User: What chemical problem does this site on the phosphocarrier protein HPr, from a Planctomycetota bacterium, pose for a nanobody?

Expert: It mixes greasy and charged surface. Two helices and the adjoining loops present methionine, leucine, valine and alanine beside acidic side chains. A binder has to cover the nonpolar parts while leaving the carboxylates in water or giving them polar partners. All structures here are computed, and the verdicts rest on predictions of the interface, not on measured affinities.

User: The target sequence is: MELRRTVHVVNEQGLHARPCHAVVAMALEYLAELSVCHGEYQVNGKSILSLMTLNAPQGTELLLVASGADAAQLLDVLEDLFRAGFAIGES

The starting nanobody is: EVQLQASGGGFVQPGGSLRLSCAASGSTKIRSVVGWFRQAPGKEREFVSAIILGVKITSYYADSVKGRFTISRDNSKNTVYLQMNSLRAEDTATYYCAPAYRYGGEWFPIYWGQGTQVTVSS

Structure prediction before any mutation:
Amino acid sequence: MELRRTVHVVNEQGLHARPCHAVVAMALEYLAELSVCHGEYQVNGKSILSLMTLNAPQGTELLLVASGADAAQLLDVLEDLFRAGFAIGES
Amino acid sequence: EVQLQASGGGFVQPGGSLRLSCAASGSTKIRSVVGWFRQAPGKEREFVSAIILGVKITSYYADSVKGRFTISRDNSKNTVYLQMNSLRAEDTATYYCAPAYRYGGEWFPIYWGQGTQVTVSS
Repeated sequence: MELRRTVHVVNEQGLHARPCHAVVAMALEYLAELSVCHGEYQVNGKSILSLMTLNAPQGTELLLVASGADAAQLLDVLEDLFRAGFAIGES
Repeated sequence: EVQLQASGGGFVQPGGSLRLSCAASGSTKIRSVVGWFRQAPGKEREFVSAIILGVKITSYYADSVKGRFTISRDNSKNTVYLQMNSLRAEDTATYYCAPAYRYGGEWFPIYWGQGTQVTVSS
């Protein structure tokens, strides 16, 4: 069953390399397939290079689309990560 | 924002055991990824253990605690536990649980809650 979750890019530098790496690292812990959509543009959420092509600045709304037995769990962790702005501790 | 609260700390002799609990506050469910972190006085906060509850349950441990600590979740999925056995003075710290993520081979907390003190002393 396909599940969808809207997220927002809240960090100042947008969806640059570090957030893309974090998204992929977490997505790879789950079996579910993941797509990340900006409007009609859709990319593989388990590919760093594909995510980078979104070039999403701060304020961008994205749609996460996941399918698989653990899709809900994957979407929950990614929603939390986006909401926190991809903070990596205090450094 | 989800806040996870750690509890179950206490005073214990070297070689003893404690079980810490991590529960979500309010009506929110515990997330599919929970990490334990600890901070001793004068030291930086460090990763202890994490559990991922996907189709398959996966657990991770810091080298310093492997074989002594076991992370688990109860069948209700409302509480994550850290069973700490063979405790040493070096395990004395404030322990925190938090939703966590992995980046660059390391584990990071997404949010911090209140910790629980574990003191291992003769």

How do they meet?

Expert: Numbering runs sequentially along each chain, without an antibody scheme. In the binder's CDR1, Arg31 forms salt bridges with target Asp76 and Asp80, and Ser32 hydrogen-bonds to target Tyr30 and the Gln73 backbone. CDR2 reaches the target loops around Leu31 and Asp70, while CDR3 lies across the helices.

User: What does Pro109→Ala do in CDR3?

Expert: Predicted affinity is about the same. The proline has no steady contact with the target, and alanine only grazes target Gly89. Binder Lys29 gains a salt bridge with target Asp76, without a clear benefit. The starting design stays.

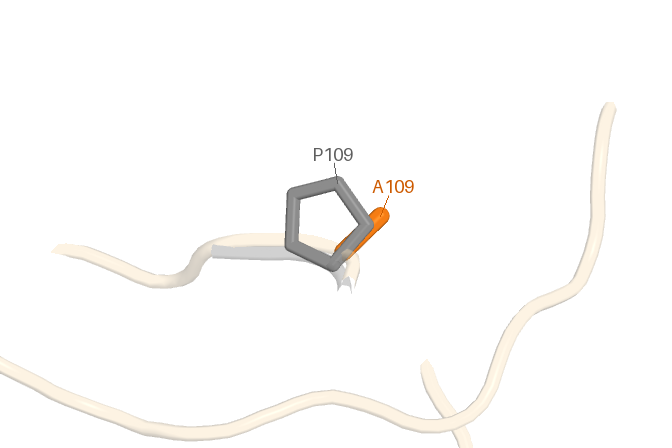
Pro109→Ala, with no target residue near enough to draw; close-ups show the old side chain in gray, the new in orange and any target residues in blue. Throughout, dashed lines are the polar contacts of just the one model drawn; the description keeps to bonds found in a majority of the models.

User: And Tyr103→Ala, in the same loop?

Expert: The modelled interface is about as good as before. The tyrosine lies against target Arg18, His21, Ala22 and Ile88, whereas alanine keeps only Ala22. Binder Tyr60 also settles against target Glu29. The ring seems dispensable despite its reach, but the mutation is not kept.

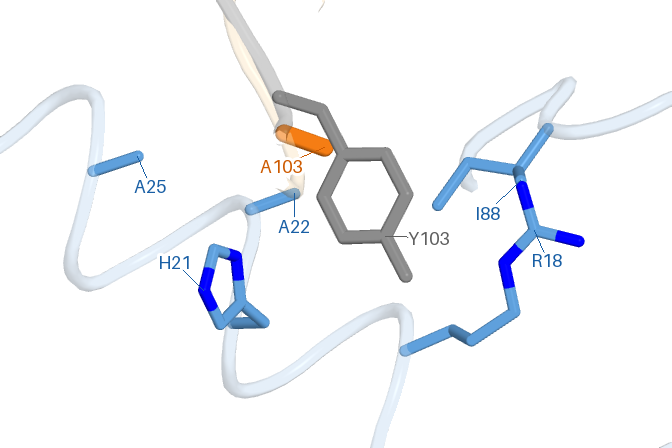
Tyr103→Ala with target Arg18, His21, Ala22, Ala25 and Ile88.

User: What about Phe108→Asn, also in CDR3?

Expert: Predicted affinity hardly moves. Phenylalanine rests on target Ile88, and the polar asparagine finds no lasting partner. That hydrophobic contact apparently adds little in this design, and Phe108 stays.

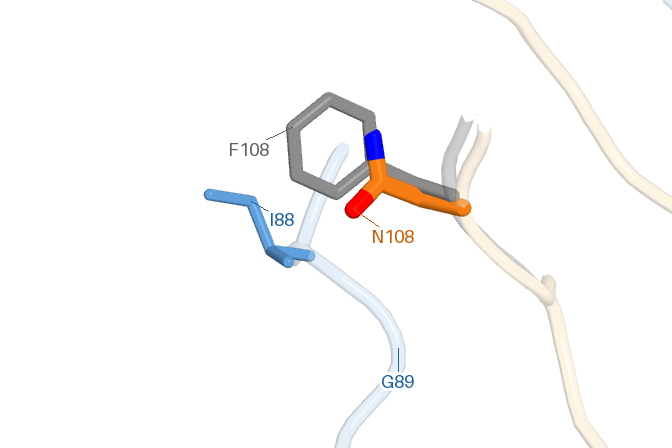
Phe108→Asn with target Ile88 and Gly89.

User: Suppose Gly54→Ala in CDR2 is combined with Tyr103→Ala.

Expert: This mutant is a better predicted binder and becomes the best design so far, with both mutations kept. Gly54 only brushes target Tyr30 and Asp70, while alanine, with its added methyl, fits against them. Ala103 again keeps just target Ala22. Since Tyr103→Ala alone changes little, the methyl at 54 is the likelier source of the gain, though the two may act together.

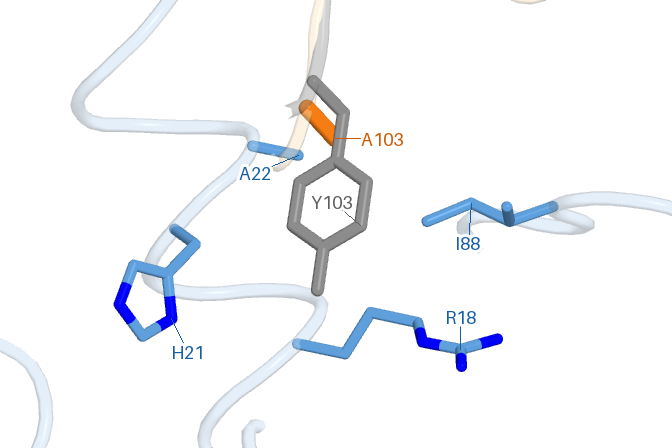
Tyr103→Ala, one of the paired mutations, with target Arg18, His21, Ala22 and Ile88.

User: From there, what happens with Ala54→Gly plus Ile110→Phe in CDR3?

Expert: Predicted affinity falls. Glycine gives up the close fit against target Tyr30 and Asp70. Phenylalanine keeps the isoleucine's contacts with target Asp80 and Leu81 and adds Ala84, while binder Tyr101 loses target Ala22. Either mutation could be responsible, and neither is kept.

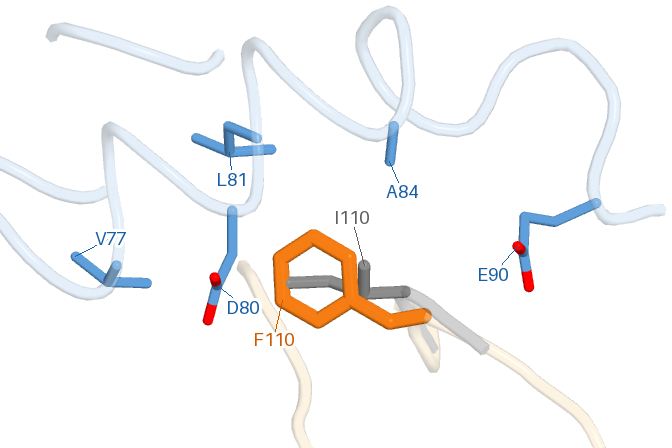
Ile110→Phe, one of the paired mutations, with target Val77, Asp80, Leu81, Ala84 and Glu90.

User: How does Tyr101→Arg in CDR3 fare?

Expert: It is expected to be a much weaker binder, and is dropped. Tyrosine covers target Ala22, Met26, Leu81 and Ile88; with arginine, the complex cannot be modelled reliably. A plausible reason is the cost of putting a charge into that nonpolar patch.

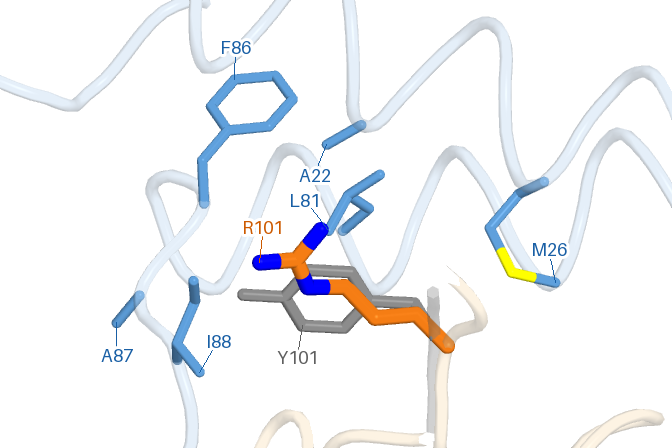
Tyr101→Arg with target Ala22, Met26, Leu81, Phe86, Ala87 and Ile88.

User: What does Val33→Ala do in CDR1?

Expert: The modelled interface improves, making this the best design so far. Valine presses against target Met26 and Val77, whereas alanine only skims them and Tyr30. The contacts alone do not explain the gain, though the branched valine may be slightly too bulky for the space.

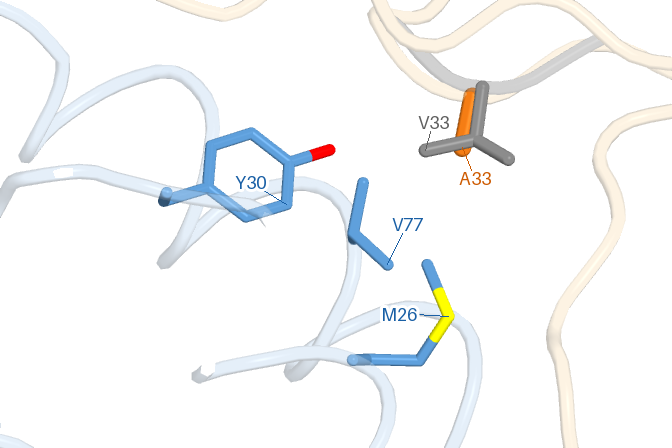
Val33→Ala with target Met26, Tyr30 and Val77.

User: And Val55→Leu in CDR2?

Expert: Predicted affinity is far lower, so valine stays. It nestles among target Leu31, Ala69 and Asp70, and its backbone hydrogen-bonds to Asp70. Leucine still touches Asp70 but loses the rest. Binder Ser32 also loses its packing against target Gln73, and binder Arg31 gains a salt bridge with target Glu79 while nearing the like charge of target Arg5. Leucine's shape seems to unsettle both loops.

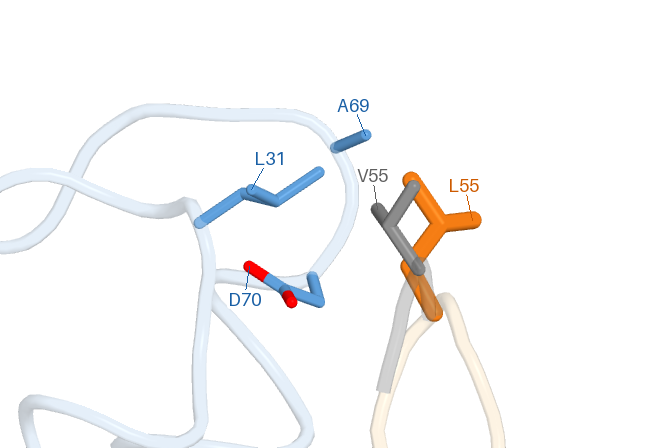
Val55→Leu with target Leu31, Ala69 and Asp70.

User: What about Arg102→Tyr in CDR3?

Expert: There is little change in predicted affinity. Arginine's salt bridge with target Glu29 gives way to glancing contacts with target Ala22, Ala25 and Met26. The ion pair may be worth little because water competes for both charges. Arg102 is retained.

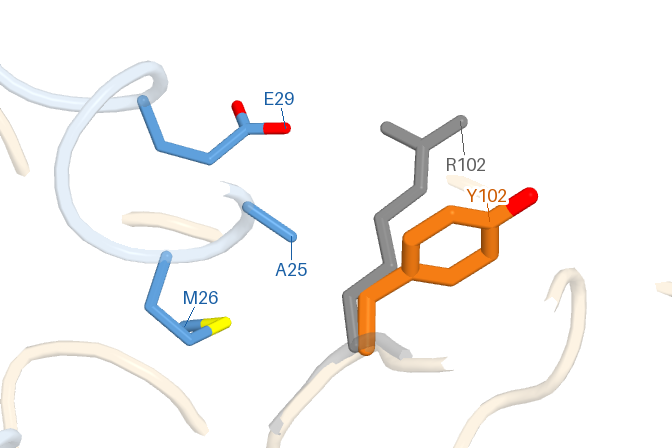
Arg102→Tyr with target Ala25, Met26 and Glu29.

User: What does Ile110→Phe do by itself?

Expert: The modelled interface deteriorates sharply, and the mutation is rejected. Isoleucine here rests on target Asp80, and phenylalanine spreads onto Leu81 and Ala84 too. Elsewhere, binder Val55 loses its backbone hydrogen bond to target Asp70, and binder Arg31 approaches target Arg5. The ring may gain its local contacts by shifting the whole nanobody.

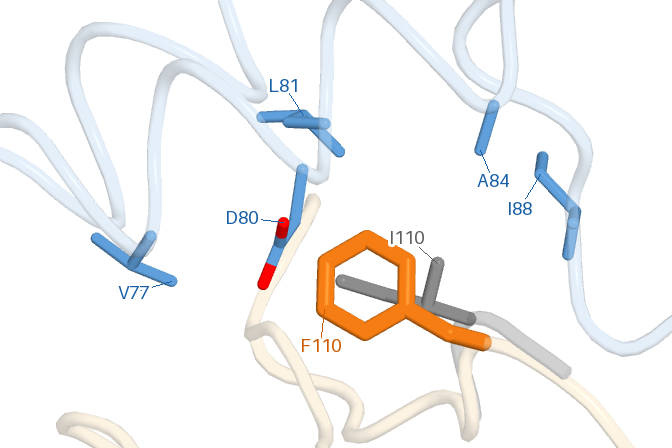
Ile110→Phe with target Val77, Asp80, Leu81, Ala84 and Ile88.

User: And Tyr101→Phe?

Expert: Predicted affinity holds about level. Both rings lie against target Ala22, Met26 and Leu81, so the hydroxyl appears to add little on this nonpolar surface. The best design so far is unchanged.

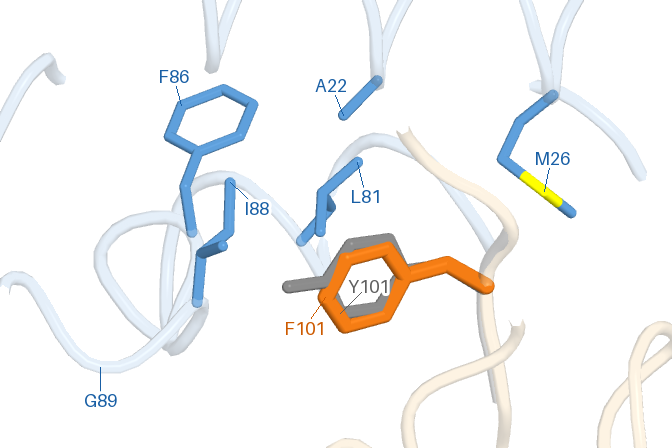
Tyr101→Phe with target Ala22, Met26, Leu81, Phe86, Ile88 and Gly89.

User: What happens when the binder carries both Arg31→Lys and Phe108→Ile?

Expert: It is a poorer predicted binder, and neither mutation is kept. Lysine preserves the salt bridge with target Asp80 and avoids arginine's closeness to target Arg83. Isoleucine loses the phenylalanine's contact with target Ile88 and merely grazes Gly89. The earlier tolerance of asparagine at 108 casts some suspicion on lysine, but this mutant cannot separate the two.

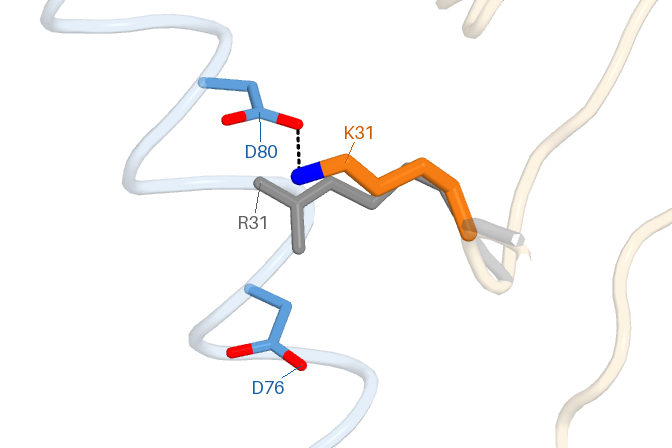
Arg31→Lys, one of the paired mutations, with target Asp76 and Asp80.

User: How about Tyr101→Gly?

Expert: Predicted affinity rises, and this becomes the best design so far. The ring's contacts with target Ala22, Met26 and Leu81 shrink to a faint touch on the latter two. However, binder Phe108 now reaches target Leu81, and binder Tyr111 meets target Ala84. Glycine's small size or flexibility probably lets the rest of CDR3 settle onto the helix.

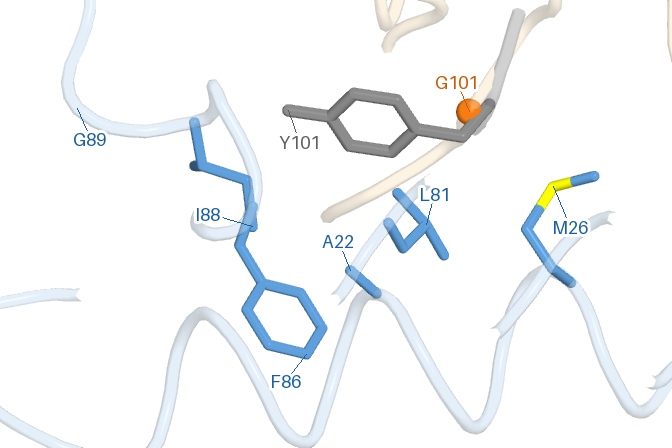
Tyr101→Gly with target Ala22, Met26, Leu81, Phe86, Ile88 and Gly89.

User: What does Val55→Gln do?

Expert: The mutant is expected to bind about as well, and valine stays. Glutamine loses target Ala69 but keeps Leu31, Asp70 and the backbone hydrogen bond. Set beside leucine, this suggests that preserving those contacts matters more than being small or hydrophobic.

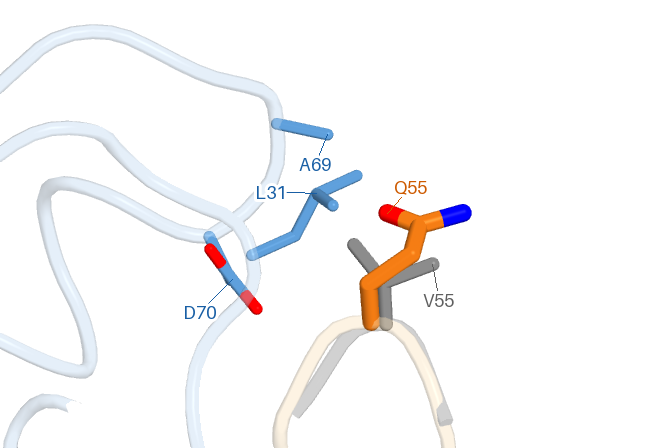
Val55→Gln with target Leu31, Ala69 and Asp70.

User: And Ile52→Pro together with Val55→Ala, both in CDR2?

Expert: Predicted affinity drops steeply, so both are discarded. Ile52 normally lies against target Glu29 and Tyr30, and Val55 against Leu31, Ala69 and Asp70, but the mutant has no trustworthy placement on the target. Proline could distort the backbone, and alanine could leave a gap; their effects cannot be told apart.

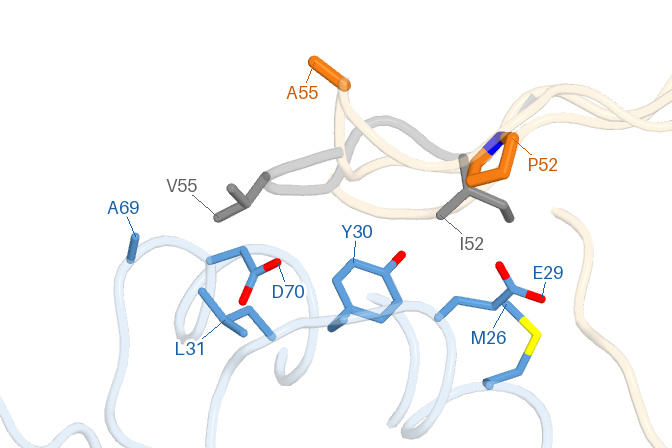
Ile52→Pro and Val55→Ala laid onto the earlier design's pose, with target Met26, Glu29, Tyr30, Leu31, Ala69 and Asp70.

User: What about Gly101→Ser?

Expert: This mutant is expected to be a weaker binder, so glycine stays. Serine contacts target Met26 and Leu81 more fully, and binder Ala54 gains target Asp70, but binder Phe108 loses Leu81. Even a small side chain seems to compete with Phe108, and this one brings a hydroxyl to a greasy surface.

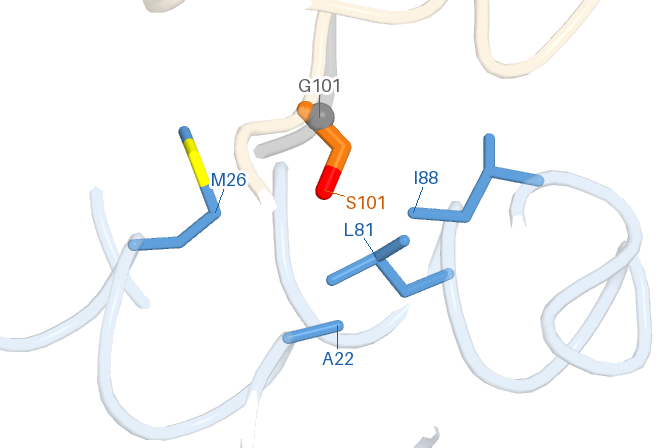
Gly101→Ser with target Ala22, Met26, Leu81 and Ile88.

User: Which design is best overall?

Expert: The one carrying Val33→Ala, Gly54→Ala, Tyr101→Gly and Tyr103→Ala. Its predicted affinity is far higher than the starting design's, and its interface is modelled with confidence.

Its sequence is: EVQLQASGGGFVQPGGSLRLSCAASGSTKIRSAVGWFRQAPGKEREFVSAIILAVKITSYYADSVKGRFTISRDNSKNTVYLQMNSLRAEDTATYYCAPAGRAGGEWFPIYWGQGTQVTVSS

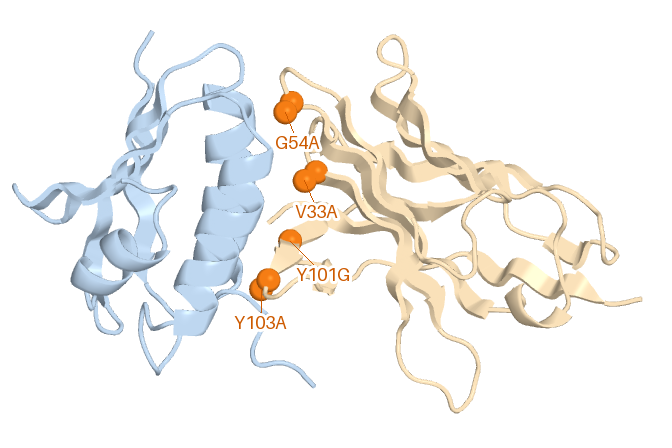
The final complex, with the target in pale blue, the binder in pale orange and side chains that differ from the start as orange spheres.

User: What does this target want from a binder?

Expert: The predictions favor a well-seated CDR2: Ile52 and Ala54 against target Tyr30, and valine or glutamine at 55, touching target Leu31 and keeping the backbone hydrogen bond to Asp70. The best design also pairs binder Arg31 with target Asp80, Ser32 with target Tyr30 and Gln73, and Tyr60 and Arg102 with target Glu29, although Arg102 appears replaceable.

Over the nonpolar helix faces, they favor alanine at 33 and glycine at 101, with alanine sufficient at 103. Binder Phe108, Ile110 and Tyr111 then cover the patch around target Leu81 and Ala84. They disfavor arginine or serine in place of that glycine, leucine at 55, phenylalanine at 110, and the pairings of Pro52 with Ala55 and Lys31 with Ile108. Added bulk is best avoided wherever it costs neighboring residues their contacts.